Student: Which surface of the target, a bacterial nuclear transport factor 2 family protein, does this minibinder cover?

Target: MNRLIAALFALLATTAAAQDTDAEGELRQLLDEFMAGASANDAEMHDRFWSEDLVYTSSSGKRFGKAEIMQGLAEAPAEPEQAGPTYSARAVETRVFGDTAVITFTLVASTDGDEETRYFNTGVFRLDSDQWRAVAWQATKAVD

Starting binder: QETRRERLRRAVRRAWSKIMRMREFQKEIRKKIKELKKKIKKAGGEGAEELEEELKKSKRMLFYYEIMEALYFGQLAIAAALLEDL

A model of the two together, with the target as the first chain:
Amino acid sequence: MNRLIAALFALLATTAAAQDTDAEGELRQLLDEFMAGASANDAEMHDRFWSEDLVYTSSSGKRFGKAEIMQGLAEAPAEPEQAGPTYSARAVETRVFGDTAVITFTLVASTDGDEETRYFNTGVFRLDSDQWRAVAWQATKAVD
Amino acid sequence: QETRRERLRRAVRRAWSKIMRMREFQKEIRKKIKELKKKIKKAGGEGAEELEEELKKSKRMLFYYEIMEALYFGQLAIAAALLEDL
Repeated sequence: MNRLIAALFALLATTAAAQDTDAEGELRQLLDEFMAGASANDAEMHDRFWSEDLVYTSSSGKRFGKAEIMQGLAEAPAEPEQAGPTYSARAVETRVFGDTAVITFTLVASTDGDEETRYFNTGVFRLDSDQWRAVAWQATKAVD
Repeated sequence: QETRRERLRRAVRRAWSKIMRMREFQKEIRKKIKELKKKIKKAGGEGAEELEEELKKSKRMLFYYEIMEALYFGQLAIAAALLEDL
């Protein structure tokens, strides 16, 4: 491969890495904003976060979409704060593929009265009109 | 002034409270569904129709409690993961 072709490939690779870093920062900011709004059951935040074609699959095997989330929020009562579970987690990992991103992370918690269990989470995001929205979410209880 | 770490820890606690409340509502509504099914089996005519409508409403509410619990689990997991990034 001549030096001109090699330089072009290096430039394209550098540009792709810079775009991935920008998207990763945007997605992290979106997650921060979502957490701030979700604590107050903010319907506007949920409407911003979820895509209209969302497929959510829970660790209990339930499947639902954005319409069911929005209806559930409208019917959910407020609750007093109480002490949380014992928990830890692994940090968010983000993989960017152009206008699509995949976020993975692991929660470790005692949530059913049993020993600590790992919960694997995968979120898939799509960039629509300069806004990232979640289009798929999968939570899975580890078998170990 | 509250730090980002403190906000995220509070988000975990709030999500957990919502999870526990949704589990309590599910337990209560499952008991109601079971009793309604028994009453419908014994009843007939107009009484059964009203009981069947209440059963439909109860099943719809159970569905929403289940999906909201799942949503709150996801929120807890996100907040915990963001804490690890700090």

Tutor: Its two helices cover a largely hydrophobic surface formed by the target's helices and strands, plus a neighbouring acidic loop. The structures and binding effects, however believable, are predicted rather than measured. Mutations and positions refer to the binder, three-letter residues to the target, and the parent is the best design so far.

Student: Position 63 touches Glu68, and 71 touches His46, Trp50 and Ile69. Does F63Q+L71F make a better binder?

Tutor: No, a worse one is predicted. Glutamine loses Glu68, while phenylalanine adds Phe34. Either the lost packing or the ring's bulk could be responsible.

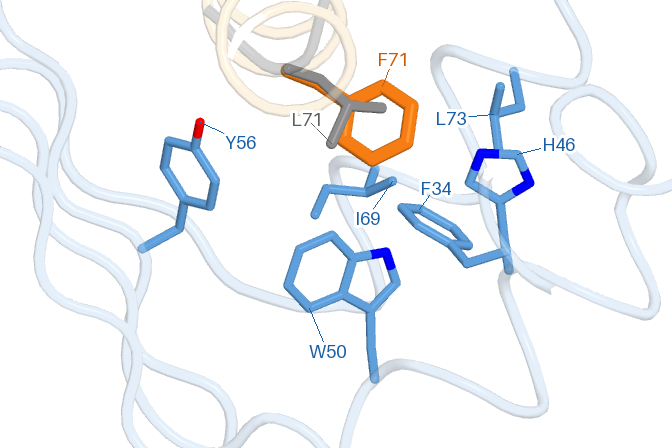
L71F near His46, Trp50 and Ile69, with the old side chain gray, the new orange and target residues blue. Here and below, any dashes link polar atoms that lie close in one sampled model; the description keeps to bonds found in a majority of the models.

Student: Position 85 pairs with Arg28, 63 touches Glu68, and 11 and 79 graze Ser39 and Met35. Can A11N+F63M+A79R+D85S be regarded as beneficial?

Tutor: No, it is modelled as highly detrimental. The salt bridge and position 63's contact vanish, while asparagine and arginine hydrogen-bond to Met35's backbone. A charge beside that greasy residue may be costly.

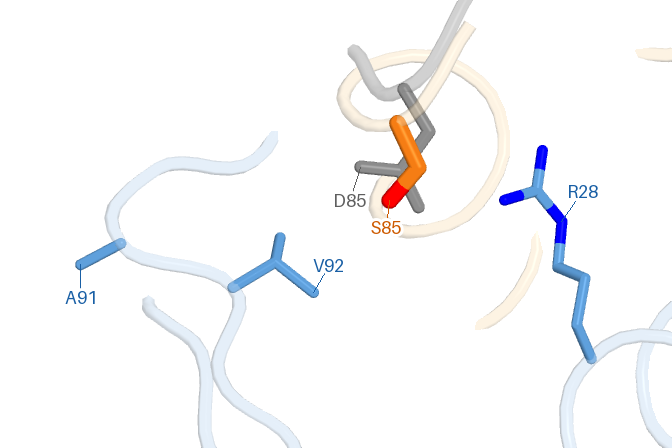
D85S beside Arg28, Ala91 and Val92.

Student: Position 25 rests on Pro77, and 79 skims Met35. How does F25Y+A79K fare against the parent?

Tutor: Far worse, by prediction. Tyrosine keeps Pro77, and lysine presses against Met35, which position 8 loses. I suspect the long, charged side chain again.

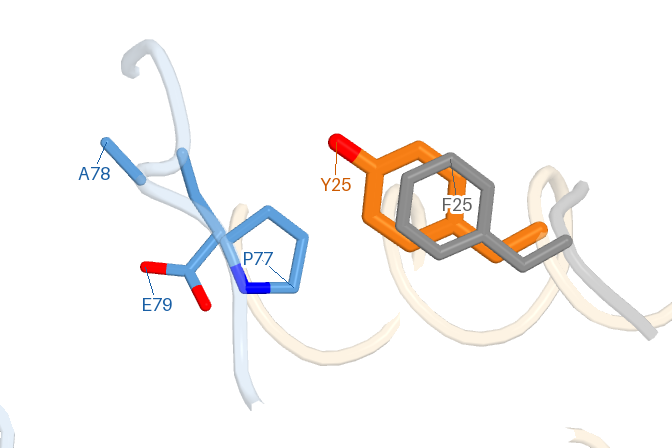
F25Y near Pro77 and Glu79.

Student: Position 78 nestles among Leu31, Phe34, Met35, Phe105 and Trp137, and 82 meets Leu31. Does I78A+L82I improve the binder?

Tutor: No, predicted binding is worse. Position 82 keeps Leu31, but alanine reaches only Met35 and Trp137, probably leaving the pocket underfilled.

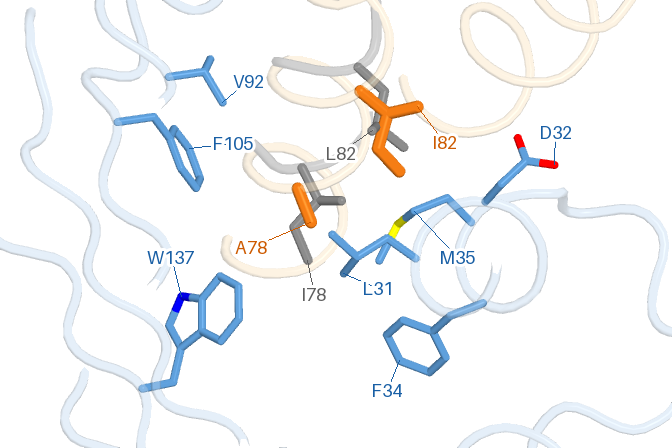
I78A+L82I among Leu31, Phe34, Met35 and Trp137.

Student: Position 8 contacts Met35, and 76 contacts Pro85 and Leu107. Is L8F+L76P beneficial?

Tutor: No, it is predicted to be very harmful, with no reliable placement of the binder. Proline plausibly disrupts the second helix.

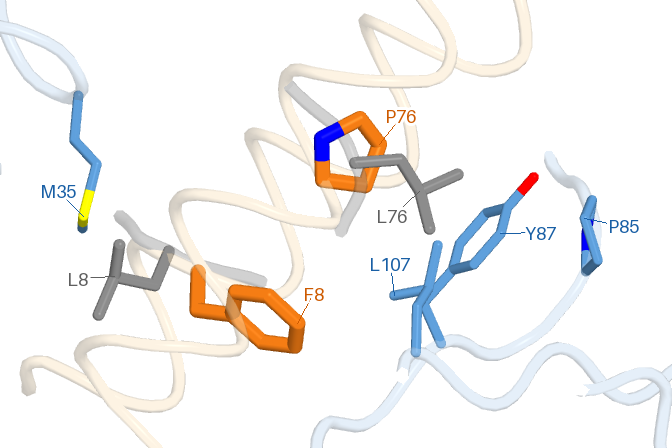
L8F+L76P with Met35, Pro85 and Leu107.

Student: Position 11 grazes Ser39, while 71, 73 and 82 touch Trp50, Thr111 and Leu31, respectively. How does A11G+L71N+F73L+L82Q compare?

Tutor: It is computed to fare far worse. The complex is too uncertain to read contacts from, but replacing leucines with polar amides probably sacrifices hydrophobic packing.

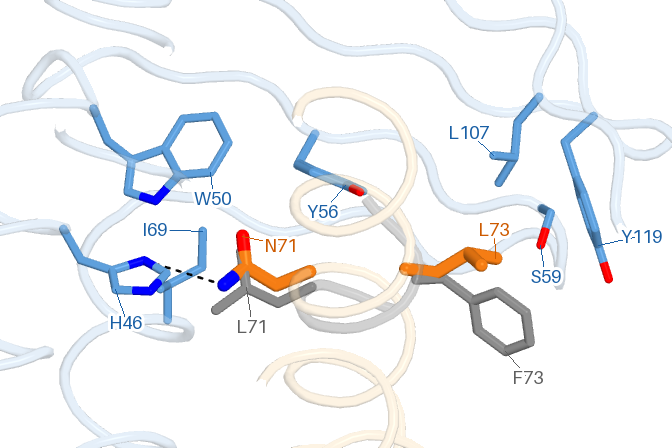
L71N+F73L near Trp50, Ile69 and Leu107.

Student: Position 11 still only brushes Ser39, and 71 meets His46, Trp50 and Ile69. Does A11V+L71I make a better binder?

Tutor: Yes, by prediction, and it becomes the parent. Valine reaches Met35, and isoleucine trades His46 for Tyr56 and Phe64. Its branching may suit this aromatic pocket, though either mutation could contribute.

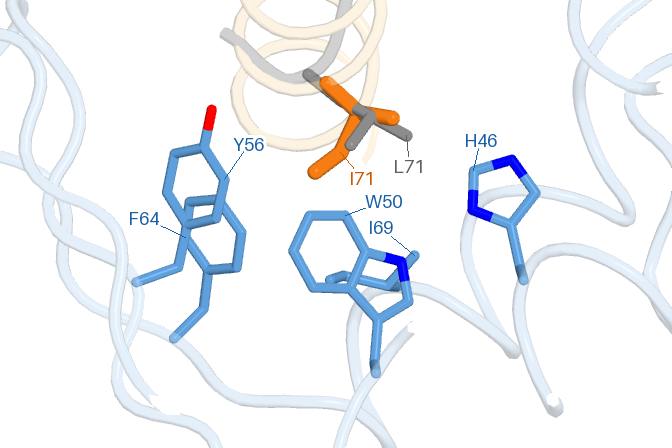
L71I among Trp50, Tyr56, Phe64 and Ile69.

Student: Positions 67 and 71 share Phe64 and Ile69, 76 touches Tyr87 and Leu107, and 80 touches Ser88. Can I67Y+I71M+L76F+A80H be considered helpful?

Tutor: No, a large loss is predicted. No dependable arrangement emerges; perhaps the added bulk overfills the interface.

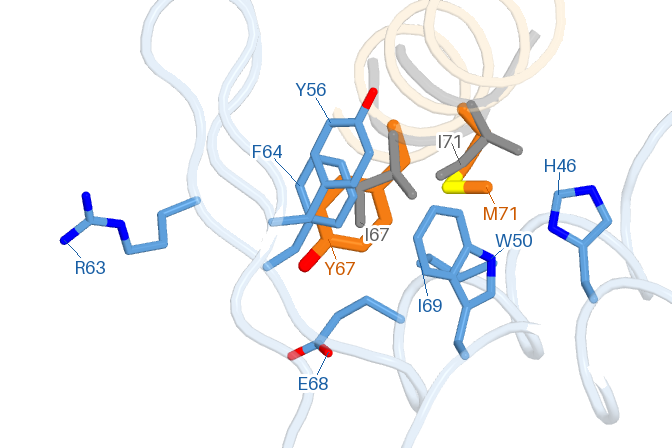
I67Y+I71M around Phe64, Glu68 and Ile69.

Student: Position 4 pairs with Asp32, 70 meets Tyr56 and Phe64, 75 hydrogen-bonds to His46, and 77 touches Phe105 and Leu107. How does R4T+A70H+Q75Y+A77I fare?

Tutor: Far worse in the model. Histidine adds Ser58 and Ser60, tyrosine keeps His46, and isoleucine adds Asn121, but the Asp32 salt bridge disappears. That loss, or crowding, may outweigh the gains.

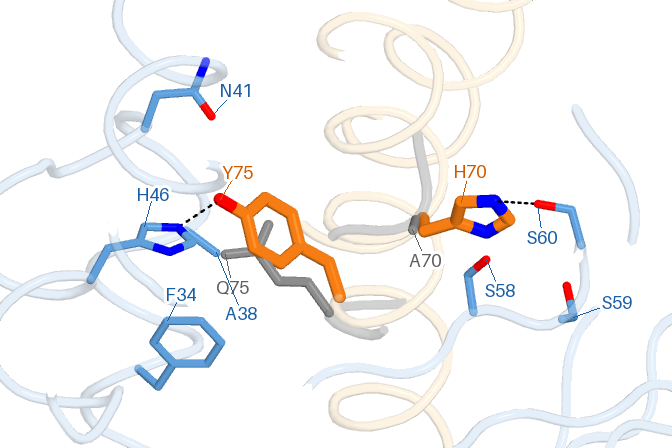
A70H+Q75Y near His46, Ser58 and Ser60.

Student: Position 7 has no stable partner, while 18 hydrogen-bonds to Ala38, Ser39 and Asn41. Does R7F+K18R improve binding?

Tutor: No, the prediction is about the same, so the parent stays. Phenylalanine covers Met35 and Ala36, and arginine exchanges Asn41 for Glu79. The contacts don't explain why nothing is gained.

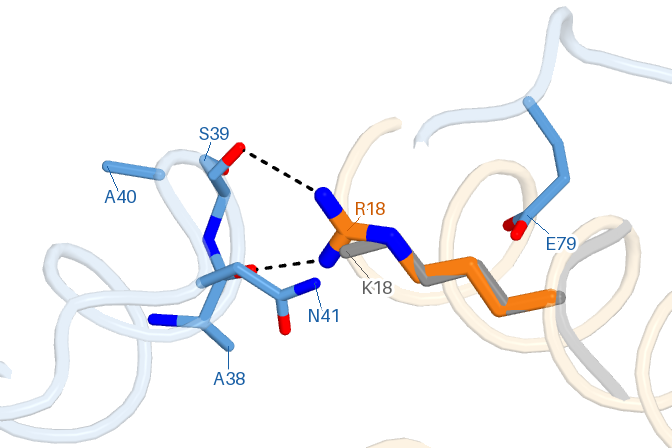
K18R beside Ala38, Ser39, Asn41 and Glu79.

Student: Position 18 has those same hydrogen bonds, 67 touches Phe64, Glu68 and Ile69, 73 touches Tyr87, Leu107 and Tyr119, and 74 skims Tyr56. Is K18R+I67V+F73M+G74N beneficial?

Tutor: Yes, it is predicted to help, and all four carry forward. Arginine forms a salt bridge with Glu79, valine keeps the same partners, methionine makes little contact, and asparagine settles against Tyr56. The charge pairing and filled space may help, but neither is isolated.

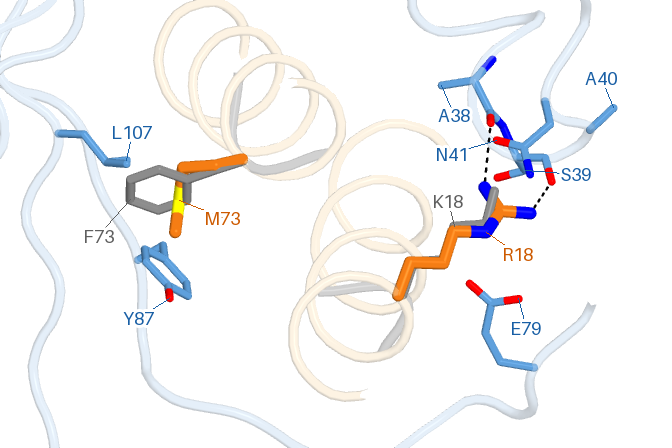
K18R+F73M with Ser39, Glu79, Tyr87 and Leu107.

Student: Position 10 hydrogen-bonds to Ser39, 20 touches Gln82, 79 grazes Met35, and 80 meets Ser88. How does R10Y+M20E+A79F+A80I compare with the parent?

Tutor: It is expected to fare much worse. Phenylalanine reaches Phe34, Met35 and Ala38, and isoleucine adds Tyr87, Ala89 and Leu107, while positions 10 and 18 lose Ser39. Enlarging the alanines may wedge the binder out of place.

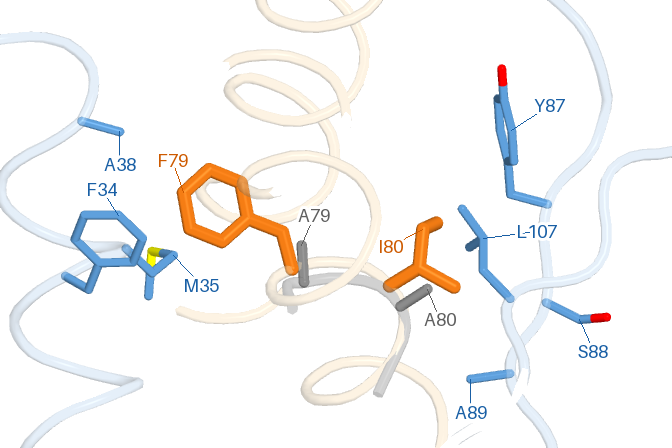
A79F+A80I against Phe34, Met35, Tyr87 and Ser88.

Student: Positions 8 and 75 touch Met35, with 75 also bonding to His46; 64 meets Gln71, and 84 meets Ala89 and Val92. Does L8S+Y64F+Q75V+E84Q make a better binder?

Tutor: No, a worse one, as modelled. Positions 64 and 84 keep their partners, but serine loses Met35, and valine loses Ala38 and the His46 hydrogen bond. Those losses seem the likelier causes.

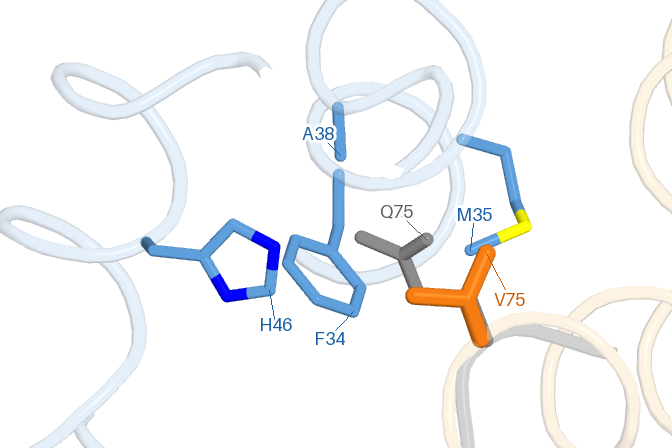
Q75V near Phe34, Met35, Ala38 and His46.

Student: Position 7 brushes Ala36, 16 contacts Ala83, Gly84, Pro85 and Tyr87, 21 touches Glu79, and 24 has no regular partner. Can R7F+W16A+R21F+E24K be regarded as beneficial?

Tutor: Yes, predicted binding improves, making this the parent. Position 7 covers Met35 and Ala36, 21 adds Pro80 and Gln82, 16 keeps only Tyr87, and 24 stays free. R7F brought no evident gain alongside K18R, so repacking against the loop may matter more.

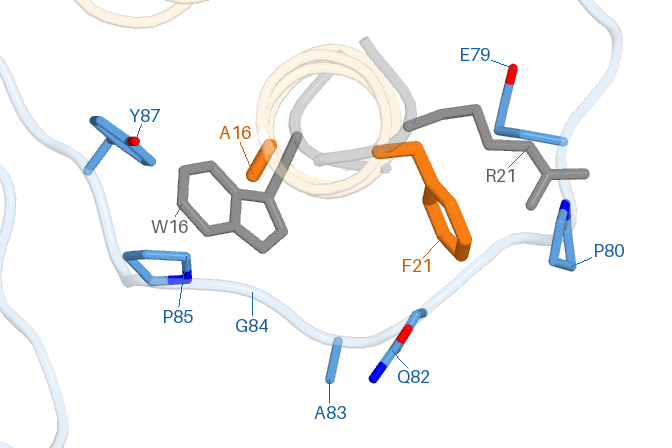
W16A+R21F along Glu79, Pro80, Gln82 and Tyr87.

Student: Positions 18 and 60 pair with Glu79 and Glu75, 64 touches Glu68, Gln71 and Gly72, and 78 fills the Trp137 pocket. How does R18S+R60Y+Y64N+I78L fare?

Tutor: About equally in the prediction, so the parent remains. Hydrogen bonds replace both salt bridges, asparagine bonds to Gln71, and leucine keeps the pocket contacts. The exchanges may roughly balance.

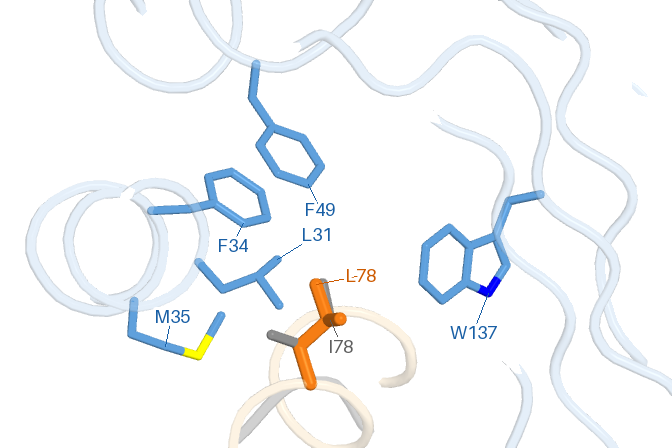
I78L among Leu31, Phe34, Met35 and Trp137.

Student: Position 7 covers Met35 and Ala36, 25 touches Pro77, 76 meets Tyr87 and Leu107, and 79 skims Met35. Does F7R+F25Y+L76A+A79R improve the binder?

Tutor: No, this trial is predicted to be far worse. Tyrosine keeps Pro77, but 76 loses Leu107, and 7 loses Met35, which arginine at 79 now presses against. Lost packing and misplaced charge probably combine.

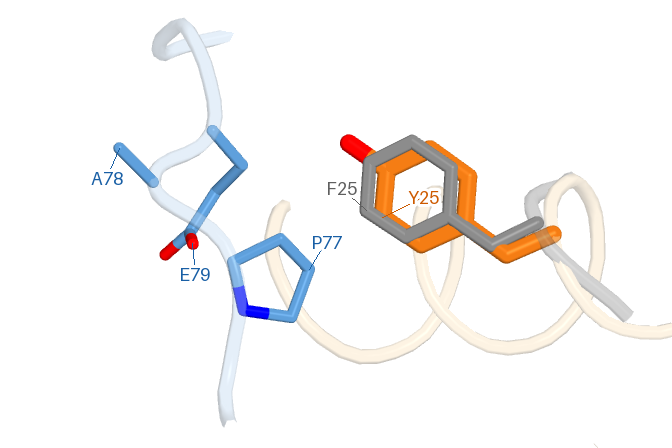
F25Y beside Pro77, Ala78 and Glu79.

Student: Which design is best overall?

Tutor: The one carrying R7F+A11V+W16A+K18R+R21F+E24K+I67V+L71I+F73M+G74N, predicted to bind far better than the start, with a confidently modelled interface.

Its sequence: QETRREFLRRVVRRAASRIMFMRKFQKEIRKKIKELKKKIKKAGGEGAEELEEELKKSKRMLFYYEVMEAIYMNQLAIAAALLEDL

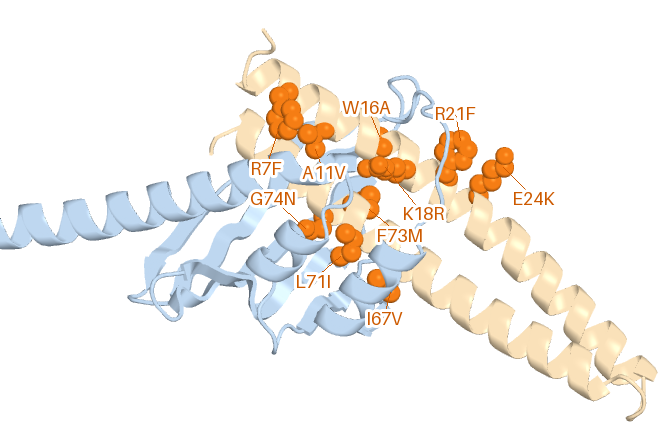
The final complex, with the target pale blue, the binder pale orange and changed side chains as orange spheres.

Student: What does this target want from a binder?

Tutor: Mutations came in groups, so individual preferences are inferred. On the second helix, the predictions favor branched hydrophobic side chains: isoleucine at 71 against Tyr56, Phe64 and Ile69, leucine at 76 against Tyr87 and Leu107, and isoleucine or leucine at 78 beside Trp137. Amides suit 74, against Tyr56, and 75, bonding to His46.

On the first helix, they favor hydrophobic cover for Met35 at 7 and 8, alanine at 16 with phenylalanine at 21 along the loop, and arginines at 4 and 18 facing Asp32 and Glu79, though 18 appears replaceable.

They favor keeping 79 small, since every trial with a large or charged residue there fares far worse. They also argue against bulk at 70, 77 and 80, proline in the second helix, and shrinking the hydrophobic anchors or making them polar.